# Side-chain chemistry of a nanobody against a Novosphingobium response regulatory domain

A largely helical surface that mixes aliphatic and charged side chains poses a chemical problem: a binder must cover the nonpolar groups without stripping water from charges it cannot compensate. Here that surface belongs to a response regulatory domain-containing protein from Novosphingobium, and the binder is a nanobody.

Target sequence: MSERKRVLVVDDEMLVAMMLEDMLDDLGYQVVGPAASLKQAMDLAQSEALDCAILDLNLGQGVVSTPVAELLRERGVPFLLATGYGASAETDRLGHAGLLGKPFSTSDVENALKATLG

Starting nanobody: QVQLVESGGGLVQPGGSLRLSCVASGFTSSDHMMNWFRQAPGKEREFVAGVFSIINFIYYADSVKGRFTVSRDDAKNTVYLQMNSLKPEDTGVYYCKRFDIRTGESLWGQGTQVTVSS

Predicted complex (target, then binder):
């Protein structure tokens, strides 16, 4: 009788966000958001009870989600970075729980969340 | 060359107030978060409050909401922490930390002591 784990999704691409929402629901998670803008993501990262987050690193127009990552780290909320590129010194400094390489499948998401949440 | 210097700590009675300053120097203009942390003897350093400069987004730990206020003076490269209604459990060394949102690098100040006792 445990509640679903709550996962914040931050991605500015509507179709990707909707795809993640469907995948997470199928896997038994509750989606918070999805948030498409930095301001909305920051508000949710501050205010919501969260078990994990999935962050797209680039939110378009030169905007990055690293402030969200830092806030989540300060709250002790683990997060995955959704990226089209591999690890870097910059991403390692953020203290992420893992990378979710684009393009990803439902099983990629499932495995990454199980590794993060146990 | 780059540094953060905290000041304004001291000894105060329960219910009293203090205002801490964090002065940043040697930085080029860059997008950043300025965060306050504190550490009581024998405990882990914990997040207190912060601000994300681009959108002036201010955030607080639950334990200080309504009692502490973050503000900033960009002309002086200074972030303030106004601490009201101080309690003995607020005792500790207060640090400011600057997080560069582009590189993911953090820089810590040396800290200022706050002691709340009767």
């Amino acid at each position: 009788m445990s509640e679903r784990k709550r996962v914040l999704v931050v991605d500015d691409e509507m179709l990707v966000a909707m795809m993640l929402e469907d995948m997470l629901d199928d896997l038994g998670y509750q989606v918070v958001g999805p948030a498409a803008s930095l301001k909305q993501a920051m508000d949710l990262a501050q205010s919501e009870a969260l078990d994990c987050a999935i962050l797209d690193l680039n939110l378009g127009q030169g905007v990055v989600s690293t402030p969200v990552a830092e806030l989540l780290r300060e709250r002790g909320v683990p997060f995955l970075l959704a990226t089209g590129y591999g690890a870097s010194a910059e991403t390692d400094r953020l203290g992420h729980a893992g990378l979710l390489g684009k393009p990803f499948s439902t099983s990629d998401v499932e495995n990454a969340l199980k590794a993060t949440l146990g | 060359q780059v540094q953060l210097v905290e000041s304004g700590g001291g000894l105060v009675q329960p219910g009293g107030s203090l205002r801490l300053s964090c002065v940043a120097s040697g930085f080029t203009s860059s997008d950043h978060m300025m965060n306050w942390f504190r550490q009581a003897p024998g405990k882990e350093r914990e997040f207190v409050a912060g601000v994300f400069s681009i959108i002036n987004f201010i955030y607080y730990a639950d334990s200080v909401k309504g009692r502490f206020t973050v503000s900033r003076d960009d002309a002086k490269n200074t972030v303030y922490l106004q601490m009201n209604s101080l309690k003995p459990e607020d005792t500790g060394v207060y640090y400011c930390k600057r997080f560069d949102i582009r590189t993911g690098e953090s820089l810590w100040g040396q800290g200022t002591q706050v002691t709340v006792s009767s």

All structures are modelled, and each effect comes from comparing predicted interfaces, with nothing measured. Residues are numbered sequentially along each chain, not by an antibody scheme. Every mutation is in the nanobody, and each variant is compared with the baseline, the best design so far. Initially this is the starting nanobody, which has no reliable placement on the target.

1. F52A and I55S in CDR2, together with F99D in CDR3, are predicted to be deleterious. Neither this variant nor the baseline docks convincingly, so contacts cannot explain the difference. All three mutations remove hydrophobic surface that might otherwise be buried, but their effects cannot be separated.

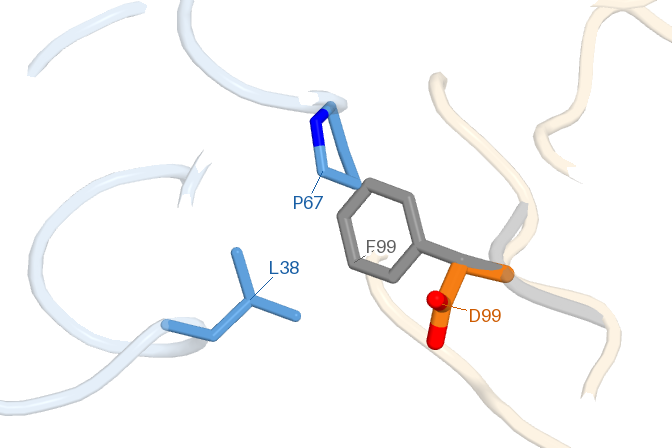
F99D with the old binder laid onto the new pose, showing the old side chain in gray, the new in orange and target residues L38 and P67 in blue. These views use one predicted model apiece and draw its polar contacts as dashes; some don't hold up in repeat predictions, and the text doesn't count them.

2. With I101N in CDR3, the nanobody underperforms in silico. A polar amide replaces a branched hydrocarbon and would be more costly to remove from water. The binding mode is uncertain both before and after, so this explanation is tentative. The starting sequence remains the baseline.

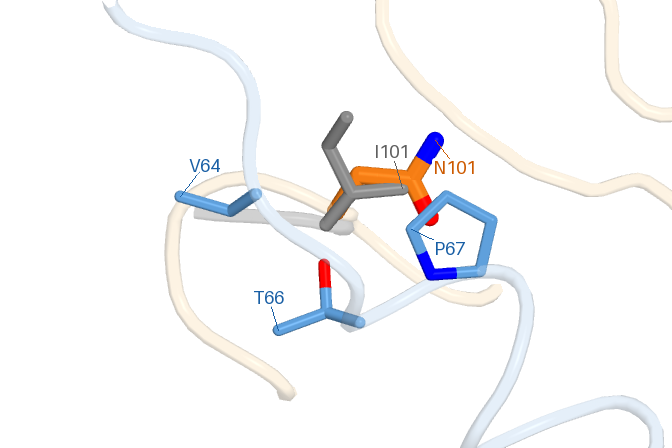
I101N beside target residues V64, T66 and P67.

3. G104V in CDR3 is predicted to stabilize the complex greatly. The nanobody now takes a defined position, with V104 resting against target E90, R93 and L94 and making a backbone hydrogen bond to R93. Valine probably supplies nonpolar surface for the leucine and the aliphatic stems of the charged residues, and it may also restrain a loop that glycine leaves flexible. This variant becomes the baseline.

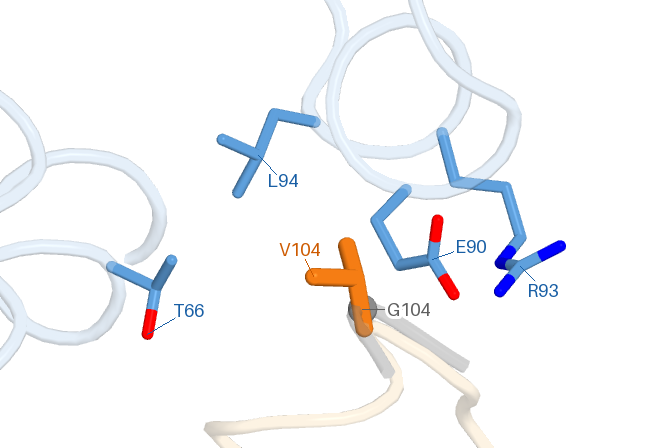
G104V with target residues T66, E90, R93 and L94.

4. The combination of I55L and I58T in CDR2 with I101V in CDR3 outperforms the baseline in silico. L55 preserves the contact with target K39, and T58 grazes target Q46 where isoleucine has no consistent partner. V101 retains the backbone hydrogen bond to target T66 and the packing against P67, but no longer reaches V64. These modest shifts do not reveal which mutation helps, and all three are carried forward.

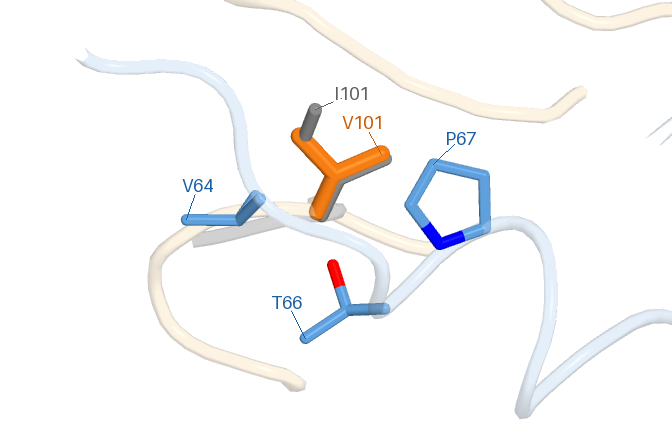
I101V near V64, T66 and P67 of the target.

5. Introducing T58N in CDR2 with F99G and R102A in CDR3 is predicted to be strongly deleterious. In the baseline, T58 brushes target Q46, F99 lies against target T66, E70 and L94, and R102 hydrogen-bonds to the backbone of target G62. The variant cannot be placed reliably. Removing the two large CDR3 side chains is a plausible cause, although no mutation is tested alone.

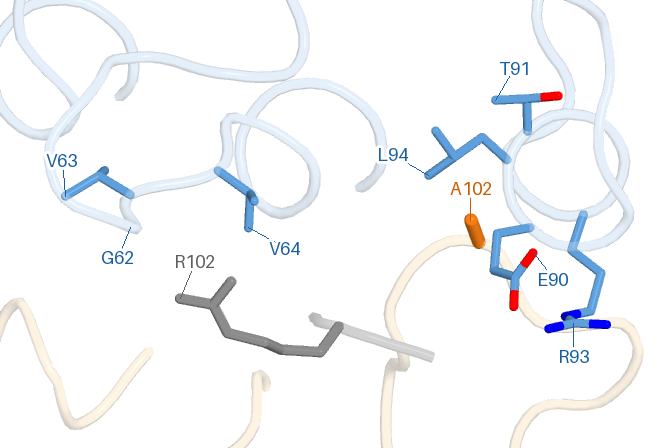
R102A, with the variant laid onto the earlier pose, among target residues including G62, V64, E90 and R93.

6. The CDR3 variant V101M underperforms by a wide margin in silico. Methionine keeps both the backbone hydrogen bond to target T66 and the contact with P67, so the contacts leave the loss unexplained. One possibility is that a long, flexible side chain supports the loop conformation less well than β-branched valine, which is retained.

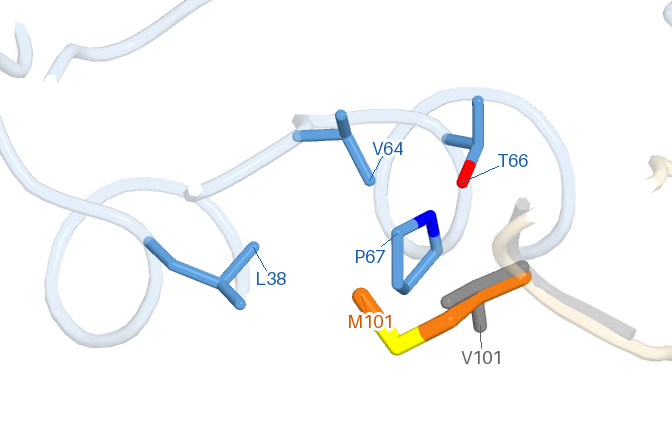
V101M alongside target residues L38, V64, T66 and P67.

7. K97Y, at the base of CDR3, is predicted to destabilize the complex severely. The baseline lysine forms a salt bridge with target E70, despite lying near the like charge of target R73. With tyrosine, no dependable binding mode emerges. A neutral ring cannot replace the ion pair, whose value appears to outweigh any repulsion from the arginine.

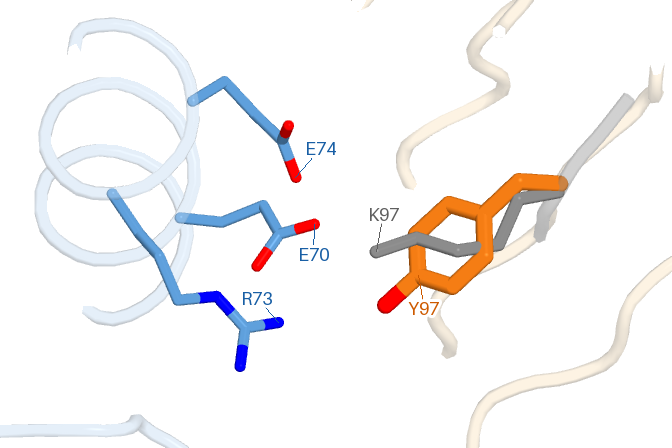
K97Y, with the variant superposed on the earlier pose, near target E70, R73 and E74.

8. F99K in CDR3 is predicted to be highly deleterious. Phenylalanine covers target T66, E70 and L94, whereas lysine keeps only E70, forming a salt bridge with it while approaching the positive R73. Binder Y59 also loses its contact with target Q46, and binder V104 its backbone hydrogen bond to target R93. The new ion pair seems a poor exchange for broad aromatic packing.

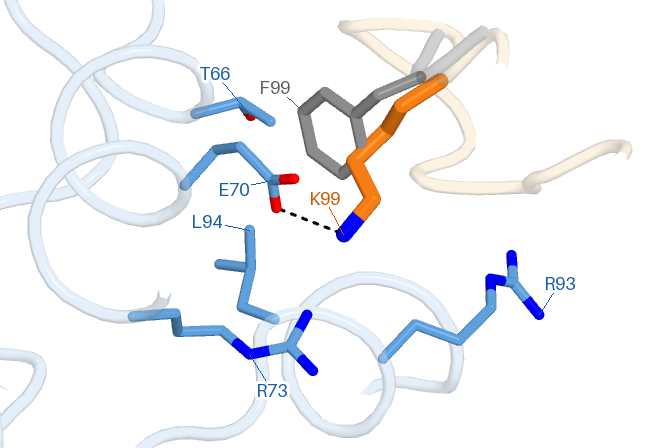
F99K among target residues T66, E70, R73, R93 and L94.

9. Carrying V101L in CDR3, the nanobody markedly underperforms in silico. The backbone hydrogen bond to target T66 and the contact with P67 persist, but binder F52 parts from target M42. Size alone is an unlikely explanation, since leucine is an isomer of the isoleucine present in an earlier docked baseline. Branching at the β-carbon, which valine and isoleucine share and leucine, methionine and asparagine lack, may matter more.

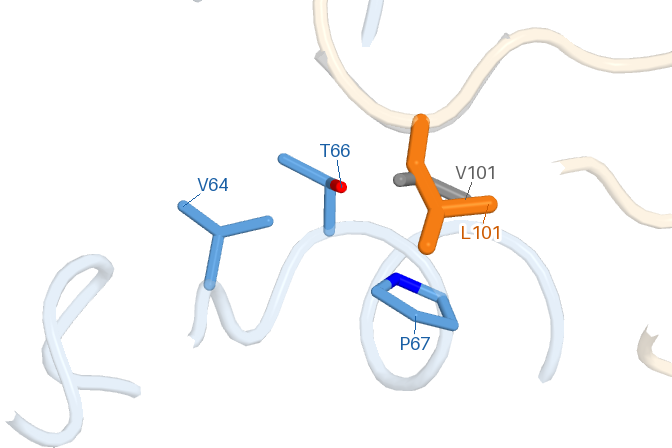
V101L next to target residues V64, T66 and P67.

10. Y59V in CDR2 is predicted to destabilize the complex. Valine touches the same target residues as tyrosine, Q46 and L71, though presumably over less area. Elsewhere, binder R102 and V104 gain contacts with target V64 and T66 respectively, while binder F52 loses target M42. The pattern suggests a shift toward CDR3 at the expense of CDR2, and the baseline keeps its tyrosine.

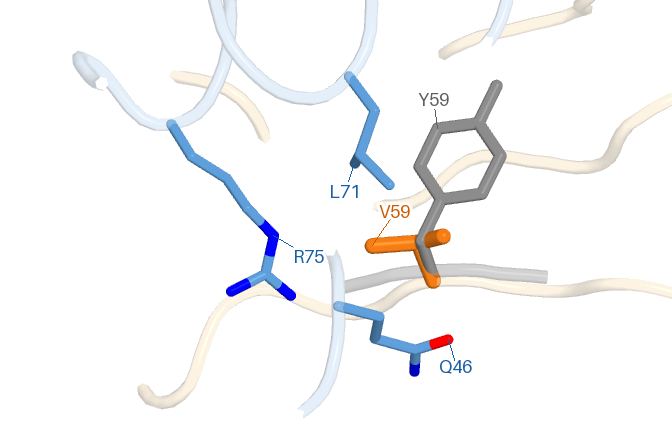
Y59V with Q46, L71 and R75 of the target.

11. For K97P in CDR3, the predicted effect is strongly deleterious. The lysine that pairs with target E70 is removed, and the nanobody no longer has a well-defined placement. Proline may distort the backbone leading into the loop, but the similar result with tyrosine points to the missing positive charge as a shared cause.

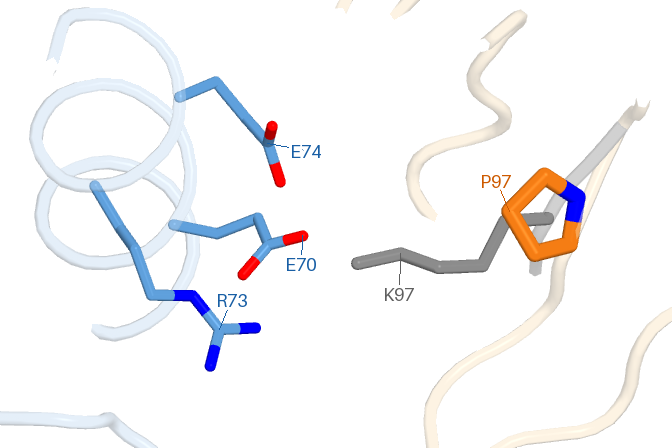
K97P, with the variant overlaid on the earlier pose, beside target E70, R73 and E74.

12. F52Y in CDR2 is predicted to be beneficial. Tyrosine occupies the same nonpolar patch as phenylalanine, formed by target L38, M42 and P67. Binder F57 gains a contact with target K39, and binder V101 exchanges its backbone hydrogen bond to target T66 for packing against that residue. The hydroxyl has no evident partner, so the gain may reflect a subtle reseating of the interface. This variant is adopted as the baseline.

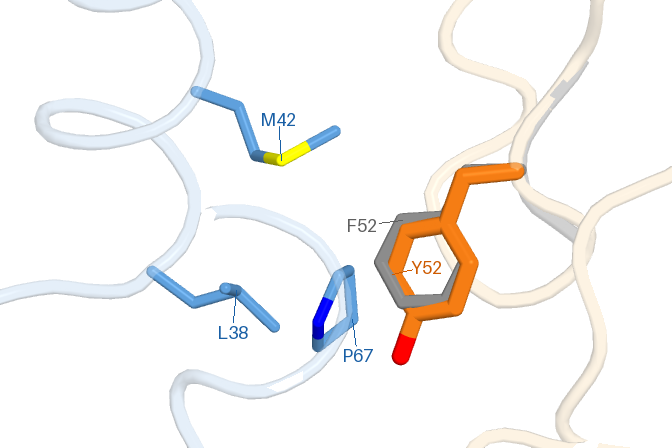
F52Y against target residues L38, M42 and P67.

13. T103S in CDR3 is predicted to be essentially neutral. Serine makes the same backbone hydrogen bond to target R93 as threonine, which suggests that the methyl group contributes little. The contact between binder F57 and target K39 disappears without an apparent penalty. The baseline continues with threonine.

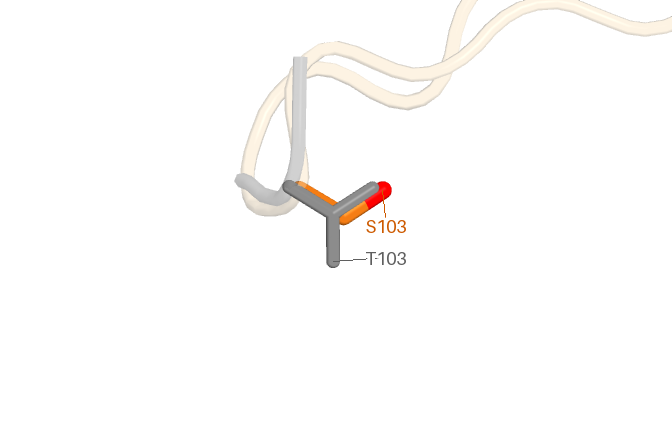
T103S, with no target residue close enough to be drawn.

14. The CDR1 variant N35K underperforms in silico. Asparagine only skims target E70 and E74, whereas lysine forms salt bridges with both. However, binder K97, which pairs with both glutamates in the current baseline, loses those bridges. The two lysines seem to compete for one acidic patch, so the added charge displaces an existing interaction instead of reinforcing it.

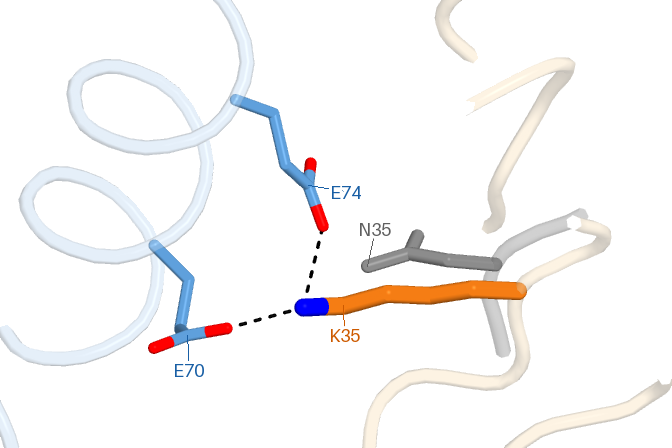
N35K near target residues E70 and E74.

15. At the same position, N35F is predicted to be deleterious. The ring settles against target E70, and the CDR2 contacts rearrange. Binder L55 reaches target M42, binder F57 trades target K39 for L71, and binder T58 gains a backbone hydrogen bond to target Q46. Meanwhile binder Y52 loses target L38 and M42. Both larger replacements thus appear to disturb established interactions, and asparagine stays.

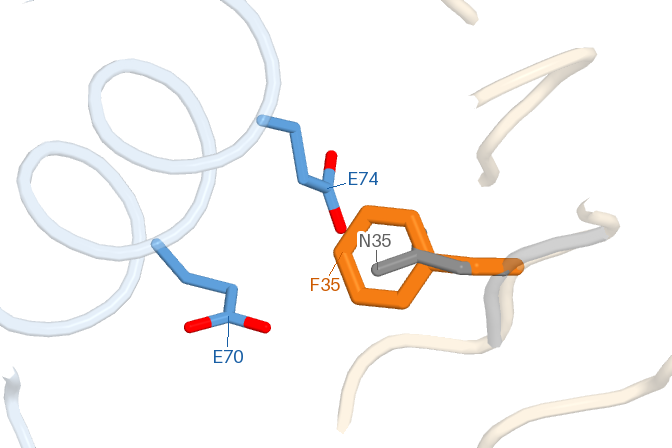
N35F beside E70 and E74 of the target.

16. Together, Y52R and L55H in CDR2 and R102Y in CDR3 are predicted to destabilize the complex greatly. In the baseline, Y52 covers target L38, M42 and P67, L55 meets target L38 and K39, and R102 hydrogen-bonds to the backbone of target G62. The variant has no trustworthy docked arrangement. Placing charged or polar groups over the nonpolar patch could be responsible, as could losing the arginine's hydrogen bond, but the contributions are unresolved.

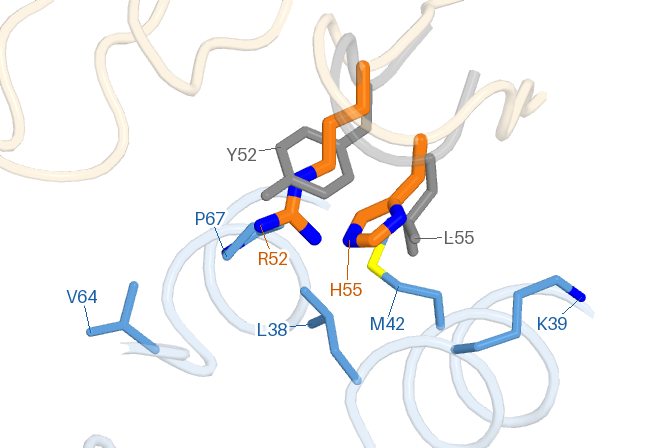
Y52R and L55H, with the variant laid onto the earlier pose, near target L38, K39, M42, V64 and P67.

The best design overall is variant 12, which carries F52Y, I55L, I58T, I101V and G104V. It far outperforms the starting nanobody in silico, and its interface is predicted with confidence.

Final nanobody: QVQLVESGGGLVQPGGSLRLSCVASGFTSSDHMMNWFRQAPGKEREFVAGVYSILNFTYYADSVKGRFTVSRDDAKNTVYLQMNSLKPEDTGVYYCKRFDVRTVESLWGQGTQVTVSS

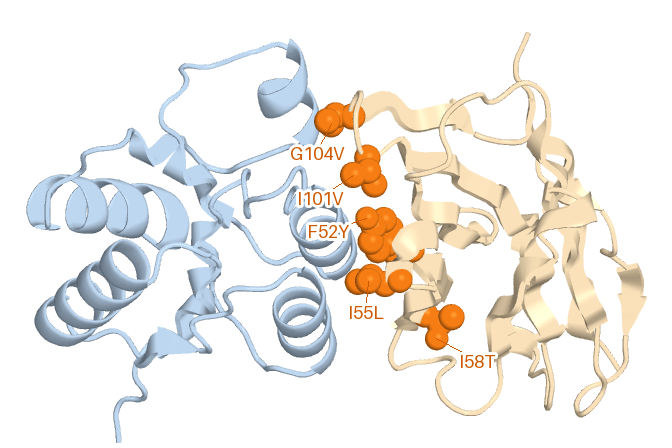
The final complex, with the target in pale blue, the binder in pale orange and the side chains that differ from the start as orange spheres.

The predictions favor a binder with hydrophobic packing in two loops and one well-placed positive charge. In CDR3, they prefer valine to glycine at 104, against target E90, R93 and L94. They also favor an aromatic ring at 99 over target T66 and E70, and a compact β-branched residue at 101 against target T66 and P67. Binder R102 hydrogen-bonds to target G62, although its contribution is never isolated, and position 103 accepts threonine or serine.

In CDR2, tyrosine is preferred at 52, on target L38, M42 and P67, and at 59, on target L71. Binder L55 and F57 extend this packing along the helix bearing target K39. Lysine at binder position 97 pairs with target E70 and E74, while binder M33 lies against the first glutamate and framework residues F37 and F47 against the second.

The modelled results argue against removing that lysine, trading the ring at 99 for a charge, or shrinking position 59 to valine. They likewise disfavor leucine, methionine or asparagine at 101, and added bulk or a competing cation at 35. On this surface, a new salt bridge is not expected to help if it displaces the packing or ion pairs already present.